A nanobody against a Cutibacterium nitrate ABC transporter protein

A lone arginine stands among the many acidic and hydrophobic side chains of this site, which spans strands, loops and helices. The target is the ABC protein of a nitrate ABC superfamily ATP binding cassette transporter from Cutibacterium, or possibly one domain of it.

Target sequence: MLIQRANVTDIWFEDDEALVIVDDAIFRLSPLAVAIWDVLETPLEFDELGRELEALVGPPPDGTLTEALTSFVGTMTLNGILMKT

Starting nanobody: EVQLVESGGRLVRTGGSLRLSCAASGFTISTYAMGWFRQAPGKEREVVAAITPRRGRAWHADFVKGRFTISRDNAKNTVYLQMNSLKPEDTAVYYCAAIGDVDRGVRGGGFDYWGQGTQVTVSS

Predicted structure:
Amino acid sequence: MLIQRANVTDIWFEDDEALVIVDDAIFRLSPLAVAIWDVLETPLEFDELGRELEALVGPPPDGTLTEALTSFVGTMTLNGILMKT
Amino acid sequence: EVQLVESGGRLVRTGGSLRLSCAASGFTISTYAMGWFRQAPGKEREVVAAITPRRGRAWHADFVKGRFTISRDNAKNTVYLQMNSLKPEDTAVYYCAAIGDVDRGVRGGGFDYWGQGTQVTVSS
């Protein structure tokens, strides 16, 4: 199962955050969500995404990256920011 | 209790100017991305402008770029939308909203809080 960027209406970056417009909705991407977006310049499998993200931002101090990644990918997909194929 | 209250909507002529206000209570607006949205009769709601939480940098939709300006006054806990060169197509109910973070779990439509709206009518 590949994860990739969806075709969003617009995205606007400032520093390590972003605003994403999806049709009539707008979302704030925190730095980790922006990192996920950046890594998905090409479609990746979930495990590949996890490895690339950890290489970019390092492991989280008090948890597994897998739990955070599952949550972020889930909410970003639900809101039309990412898609699964 | 969190509340967003829009005000300043009224009837104006084409080419006129108007400033909308959105007063927030129950939370500090500088900790949220804030946005202005509009919905005309029979049309879907659309994003007009947004302002970032920390630095207060503005984003504007292409259809209002150069005519509308979002701004924020942290001391008054208020967001503004300055509307210039108004057109009949700008006629709508305008809403203020606090934009939810995508990384804090599933929330409806990316918004944590909404105002009740203020009517702007632009006459020819």
């Amino acid at each position: 199962m590949l994860i990739q960027r969806a075709n969003v209406t617009d995205i606007w970056f400032e520093d390590d955050e972003a605003l994403v417009i999806v049709d009539d909705a707008i979302f704030r991407l925190s730095p980790l969500a922006v990192a996920i977006w950046d890594v998905l310049e090409t479609p990746l499998e979930f495990d590949e995404l996890g490895r690339e993200l950890e290489a970019l931002v390092g492991p989280p101090p008090d948890g597994t990256l897998t739990e955070a990644l599952t949550s972020f990918v889930g909410t970003m997909t639900l809101n039309g920011i990412l898609m699964k194929t | 209790e969190v509340q967003l209250v829009e005000s300043g909507g009224r009837l104006v002529r084409t080419g006129g100017s108007l400033r909308l206000s959105c007063a927030a209570s129950g939370f500090t607006i500088s900790t949220y991305a804030m946005g202005w949205f509009r919905q005309a009769p029979g049309k879907e709601r659309e994003v007009v402008a947004a302002i970032t939480p920390r630095r207060g940098r503005a984003w504007h939709a292409d259809f209002v770029k150069g005519r509308f300006t979002i701004s924020r006054d942290n001391a008054k806990n208020t967001v503004y939308l300055q509307m210039n060169s108004l057109k009949p197509e700008d006629t709508a109910v305008y809403y203020c909203a606090a934009i939810g973070d995508v990384d804090r779990g599933v929330r409806g439509g990316g918004f944590d809080y909404w105002g009740q709206g203020t009517q702007v009518t632009v006459s020819s």

All structures and changes in binding described here come from computation, with nothing measured. Residues are numbered sequentially along each chain, without an antibody numbering scheme, and every substitution is in the binder.

What happens when Ile99 changes to Leu and Val106 to Phe, both in CDR3? The starting design has no reliable placement on the target, so their contacts are unknown.

Prediction: The variant scores about level with the start, which is retained. Its placement is also uncertain, leaving no contacts to interpret.

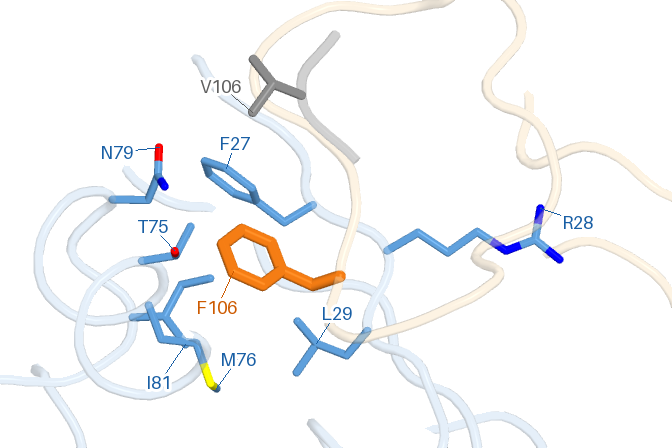
Val106 to Phe, with the old binder laid onto the new pose, the old side chain gray, the new one orange and target residues including Phe27, Thr75 and Asn79 blue. Each close-up shows one of several predicted models, with close polar atoms joined by dashes; some don't hold up in repeat predictions, and the text doesn't count them.

What about Pro53 to Ser in CDR2 with Phe111 to Tyr in CDR3, again from unknown contacts?

Prediction: This variant is more likely to bind, by the model, and becomes the best design so far. Ser53 hydrogen bonds to target Glu17 through both backbone and side chain, while Tyr111 lies against target Ile26 and bonds to its backbone. Both substitutions add a hydroxyl, and replacing proline frees a backbone NH, so either could help settle the pose.

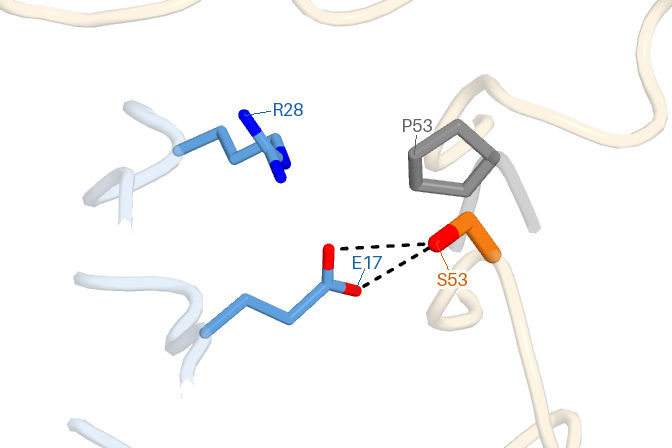
Pro53 to Ser, with target Glu17 and Arg28.

Does Arg55 to Lys matter? This CDR2 arginine forms a salt bridge with target Asp15 and meets Glu14 through packing and a backbone hydrogen bond.

Prediction: Expected affinity hardly changes, and Arg55 stays. Lysine preserves these interactions, suggesting that either positive side chain suits the acidic patch, although CDR3 loses contacts with target Leu78 and Ile26.

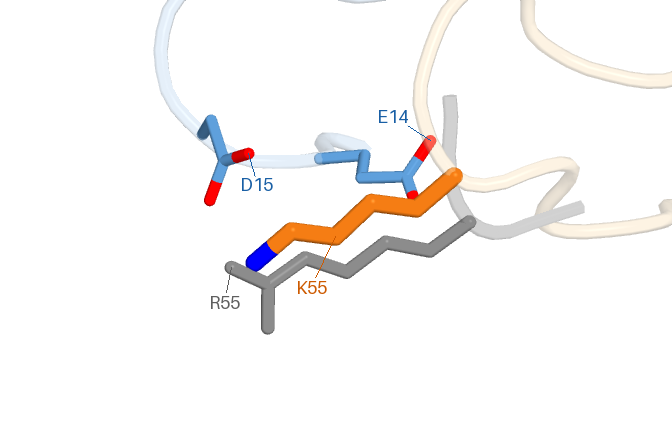
Arg55 to Lys, beside target Glu14 and Asp15.

How does Asp101 to Tyr fare in CDR3, where the aspartate rests against target Arg28 in a salt bridge?

Prediction: The modelled interaction gets stronger, and Tyr101 is carried forward. It hydrogen bonds to target Glu17 and lies across Glu17, Arg28, Leu29 and Ser30. A broad ring with a polar tip seems worth more here than the charge pair, though neighbouring contacts also shift, including a new backbone bond from binder Thr31 to target Arg28.

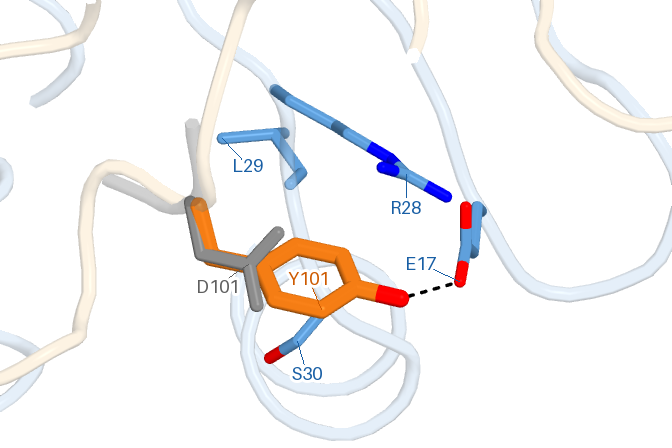
Asp101 to Tyr, among target Glu17, Arg28, Leu29 and Ser30.

What follows from Ile51 to Tyr, at a CDR2 position that only grazes target Leu19?

Prediction: The variant scores below the best design so far and is dropped. Tyrosine adds no real contact, and binder Ala50 loses its packing against target Trp12, so the larger ring may disturb the loop.

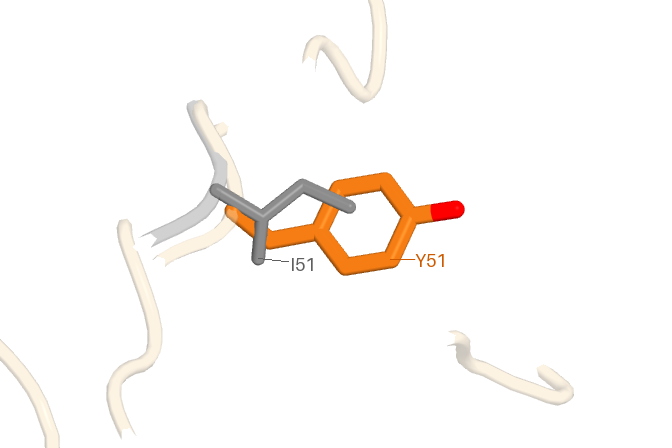
Ile51 to Tyr, with no target residue near enough to draw.

What if Ile99 changes to Val and Tyr101 to Asn? In CDR3, Ile99 touches target Ile26 and Arg28, while Tyr101 spans Glu17 and Arg28 through Ser30.

Prediction: The pair is expected to reduce affinity and is not kept. Val99 retains its partners and adds target Phe27, but Asn101 scarcely reaches Arg28. Losing the ring is the likelier cause, though this variant does not isolate it.

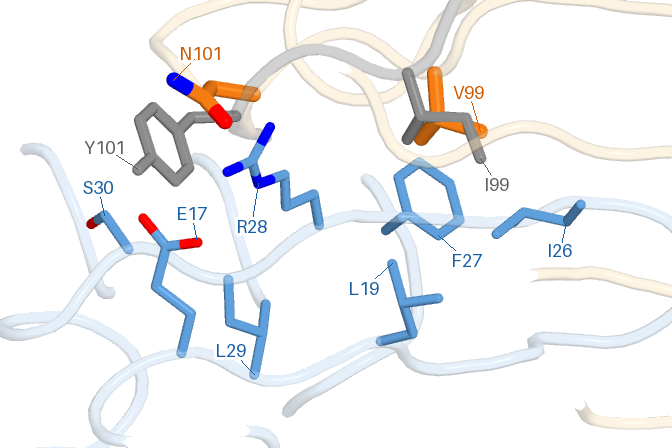
Ile99 to Val and Tyr101 to Asn, near target Glu17, Ile26, Phe27 and Arg28.

And Tyr101 to Asn with Val102 to Ile? Next to the tyrosine's patch, Val102 contacts target Phe27, Asn79 and Ile81 and pairs its backbone with that of Arg28.

Prediction: Binding is less likely, by the model, so neither is adopted. Ile102 keeps the backbone bond and touches target Phe27, Leu29 and Thr75. Asn101 bonds to target Arg28 and meets Ser30, but probably cannot replace the ring's coverage or its bond to Glu17.

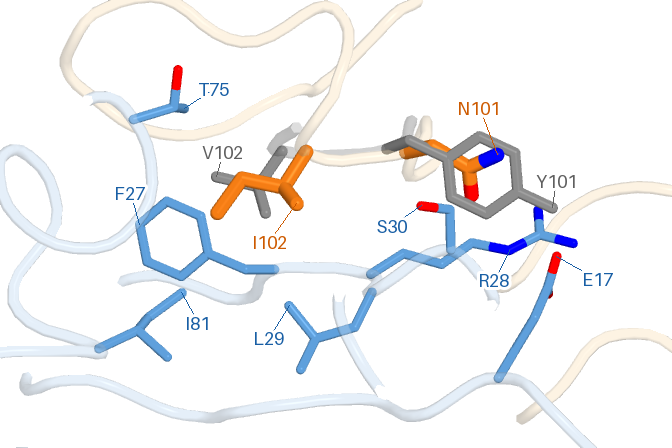
Tyr101 to Asn and Val102 to Ile, with target residues including Glu17, Phe27, Arg28 and Thr75.

What comes of Tyr101 to Asp with Gly105 to Asn? The tyrosine links target Glu17 and Arg28, and the CDR3 glycine brushes Thr75.

Prediction: The modelled interaction gets weaker, and both are discarded. Asp101 regains its salt bridge with target Arg28, while Asn105 finds no lasting partner. This fits the earlier preference for tyrosine, although replacing glycine may also cost something.

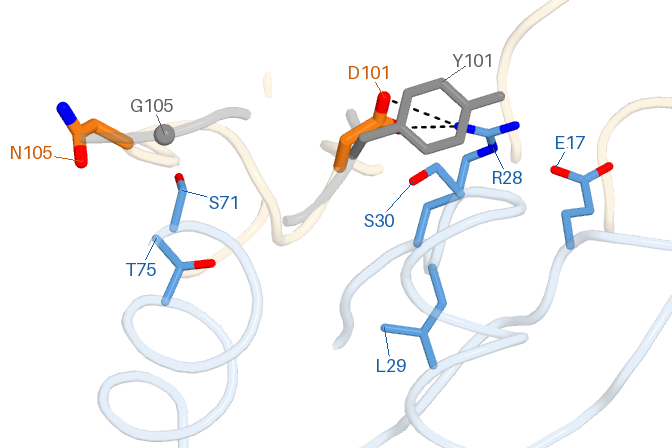
Tyr101 to Asp and Gly105 to Asn, near target Glu17, Arg28, Ser71 and Thr75.

How does CDR2 respond to Ile51 to Met with Arg54 to Met? Ile51 skims target Leu19, whereas Arg54 forms salt bridges with target Asp15, Asp16 and Glu17.

Prediction: This variant scores below the best design so far and is set aside. Met54 keeps a backbone bond to target Glu14 but cannot pair with the acids, and Met51 has no steady contact. The lost charge is a plausible cause, though binder Ala50 again leaves target Trp12, as it does with Tyr51.

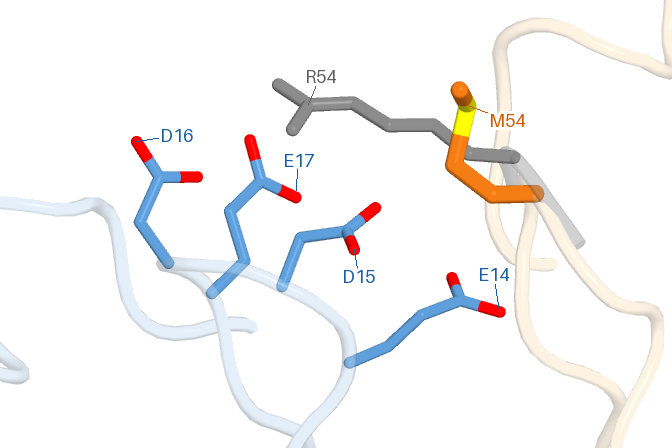
Arg54 to Met, beside target Glu14, Asp15, Asp16 and Glu17.

What do Asp103 to Phe and Gly108 to Tyr do in CDR3? Asp103 hydrogen bonds to target Ser30 and touches the target's Ala33 and Phe72, while Gly108 just reaches target Phe27 and Asn79.

Prediction: They are expected to reduce affinity greatly and are rejected. Phe103 only grazes target Thr75, and Tyr108 does the same at Phe27. Neither ring appears to find a pocket, and the aspartate's contacts are gone.

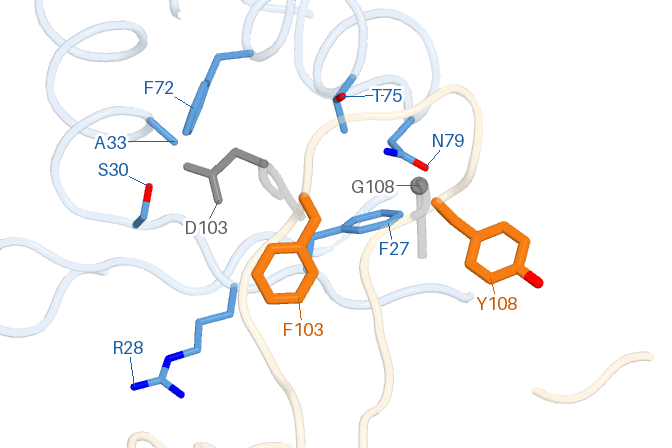
Asp103 to Phe and Gly108 to Tyr, with target residues including Phe27, Ser30, Phe72 and Thr75.

What is the effect of Val102 to Leu? The valine sits against target Phe27, Asn79 and Ile81, its backbone bonded to that of Arg28.

Prediction: The variant scores above the best design so far and replaces it. Leu102 keeps the backbone bond and target Phe27, trading Asn79 and Ile81 for Thr75. Its longer reach may fit better between strand and helix.

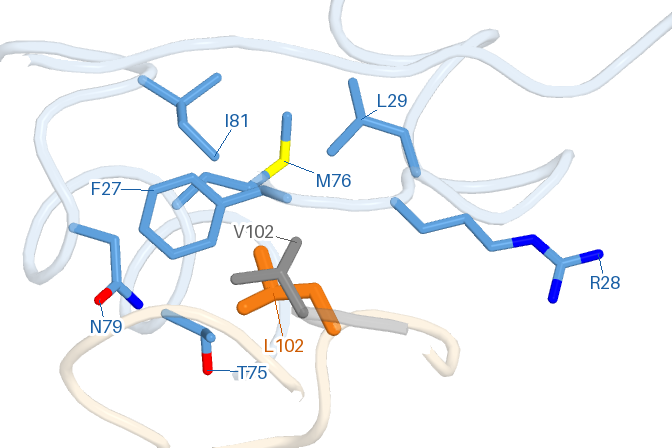
Val102 to Leu, among target Phe27, Arg28, Thr75, Asn79 and Ile81.

What about Ser53 to Arg, where the CDR2 serine now hydrogen bonds to target Arg28?

Prediction: The design is less likely to bind, by the model, so Ser53 remains. Arg53 gains a salt bridge with target Glu17 but brings its positive charge close to Arg28. That repulsion, with lost packing at target Trp12 and Glu14, may outweigh the gain.

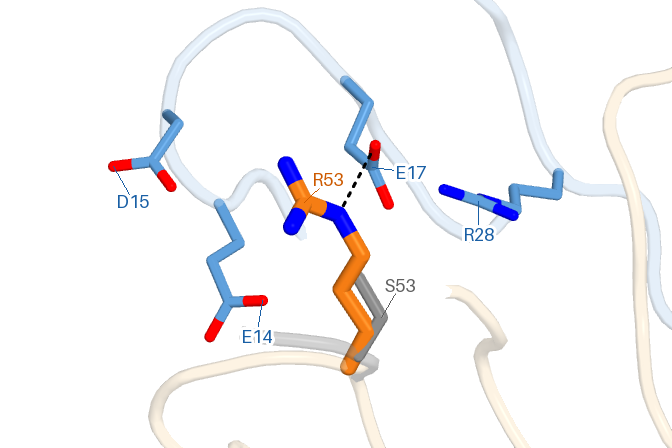
Ser53 to Arg, with target Glu14, Asp15, Glu17 and Arg28.

How do Ile99 to Glu and Arg104 to Gln fare together? In CDR3, Ile99 rests on target Ile26, and Arg104 touches and hydrogen bonds to target Ser71.

Prediction: The modelled interaction gets much weaker, and neither is kept. The nanobody can no longer be placed reliably. A charge beside the target's hydrophobic Ile26 could be costly, but there are no dependable contacts to check this against.

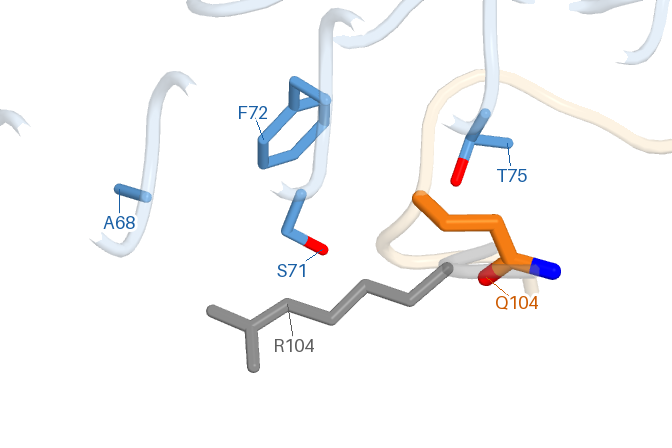
Arg104 to Gln, with the variant laid onto the earlier design's pose beside target Ala68, Ser71, Phe72 and Thr75.

Does Thr31 to Trp matter in CDR1, where the threonine's backbone bonds to target Arg28?

Prediction: Expected affinity stays about the same, and the substitution is not adopted. Trp31 makes the same bond and nothing more, suggesting that its ring goes unused.

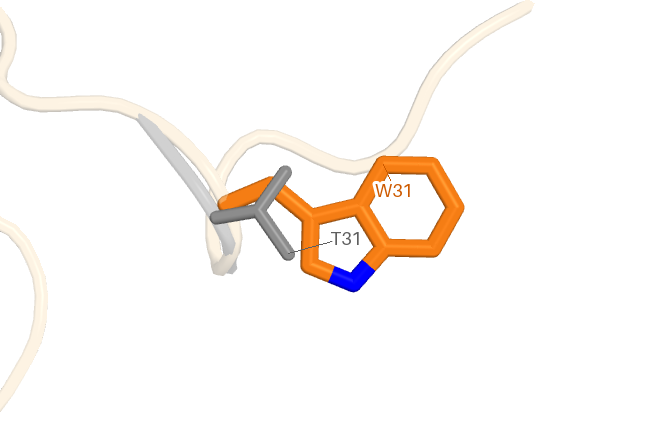
Thr31 to Trp, with no target residue close enough to show.

What happens with Ile99 to Leu and Tyr101 to Asn? Ile99 contacts target Ile26, and Tyr101 still covers target Glu17 and Arg28 through Ser30.

Prediction: The variant scores far below the best design so far and is dropped. It has no trustworthy pose. Removing the ring while reshaping a nearby side chain may leave CDR3 poorly anchored.

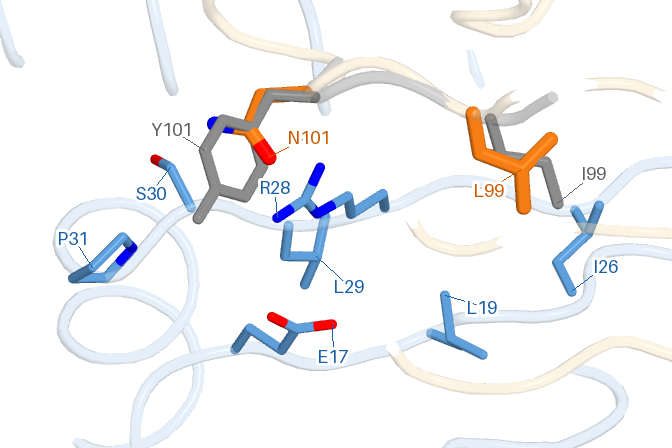
Ile99 to Leu and Tyr101 to Asn, near target Glu17, Ile26, Arg28 and Ser30.

What if Tyr101 to Asn comes with Gly109 to Asn? The tyrosine has the same partners, and the CDR3 glycine lightly meets target Ala25, Ile26 and Phe27.

Prediction: Binding becomes far less likely, by the model, and both are discarded. Asn101 reaches target Arg28 and Ser30 but misses Glu17, and Asn109 only brushes Phe27. Contacts with target Asp10, Ile26 and Thr75 are lost elsewhere, so the disturbance may spread across the interface.

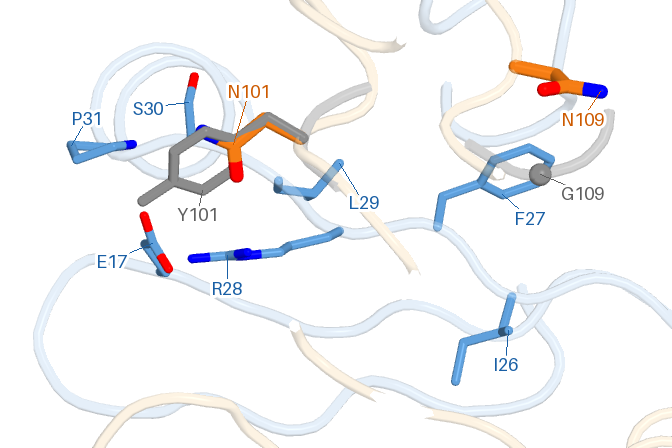
Tyr101 to Asn and Gly109 to Asn, with target residues including Glu17, Ile26, Phe27 and Arg28.

What follows from Thr31 to Asn with Ile99 to Val? Thr31 bonds through its backbone to target Arg28, and Ile99 leans on target Ile26.

Prediction: The pair is expected to enhance affinity, and both are kept. Each retains its predecessor's contact, while binder Val47 gains a backbone bond to target Asp24 and binder Ser53 loses its bond to target Arg28. These contacts do not clearly explain the gain, and neither substitution can take sole credit.

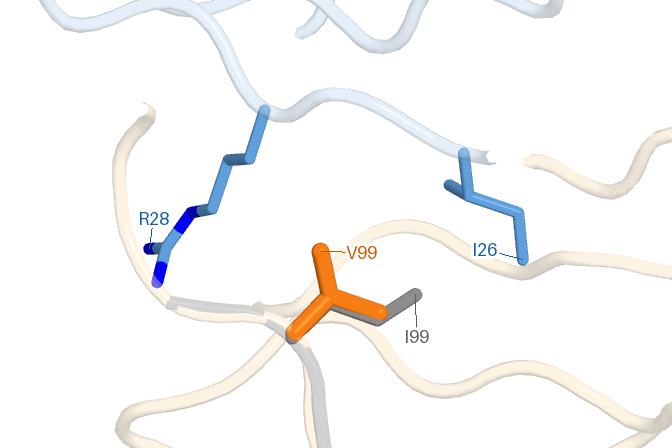
Ile99 to Val, beside target Ile26 and Arg28.

That variant is the best overall and is predicted to be far more likely to bind than the start, with a confidently modelled interface. It carries Thr31 to Asn, Pro53 to Ser, Ile99 to Val, Asp101 to Tyr, Val102 to Leu and Phe111 to Tyr.

Final nanobody: EVQLVESGGRLVRTGGSLRLSCAASGFTISNYAMGWFRQAPGKEREVVAAITSRRGRAWHADFVKGRFTISRDNAKNTVYLQMNSLKPEDTAVYYCAAVGYLDRGVRGGGYDYWGQGTQVTVSS

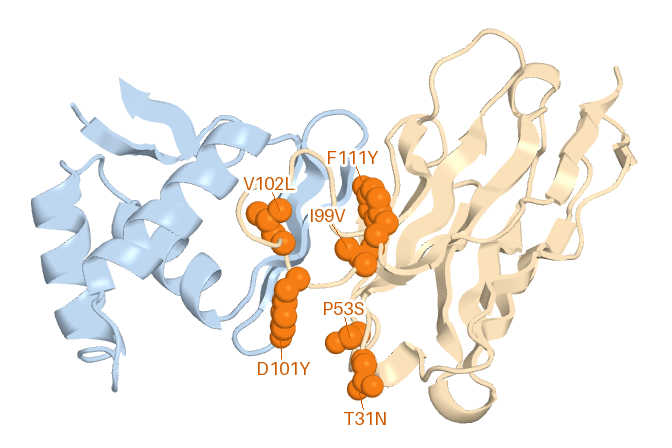
The whole final complex, with the target pale blue, the binder pale orange and side chains that differ from the start as orange spheres.

What does this target want from a binder? The predictions favor a CDR3 fitted around target Arg28. Binder position 101 does best with tyrosine, which packs broadly and bonds to target Glu17, and every variant that removes it scores lower. Leucine suits position 102, against target Phe27 and Thr75, while a compact hydrophobic residue at 99 and tyrosine at 111 cover target Ile26.

In CDR2, the predictions favor positive side chains at 54 and 55 facing the acidic patch around target Asp15, with a small polar residue at 53. Binder Ala50, Thr52 and Trp59 surround target Trp12, and framework Phe37 and Val47 meet target Ile26, though no variant tests these positions. The predictions argue against a positive charge next to target Arg28 and against replacing binder Ile51. Less certainly, because the substitutions come in pairs, they also disfavor a charge at 99, an aromatic ring at 103 and larger residues in place of the CDR3 glycines at 105, 108 and 109.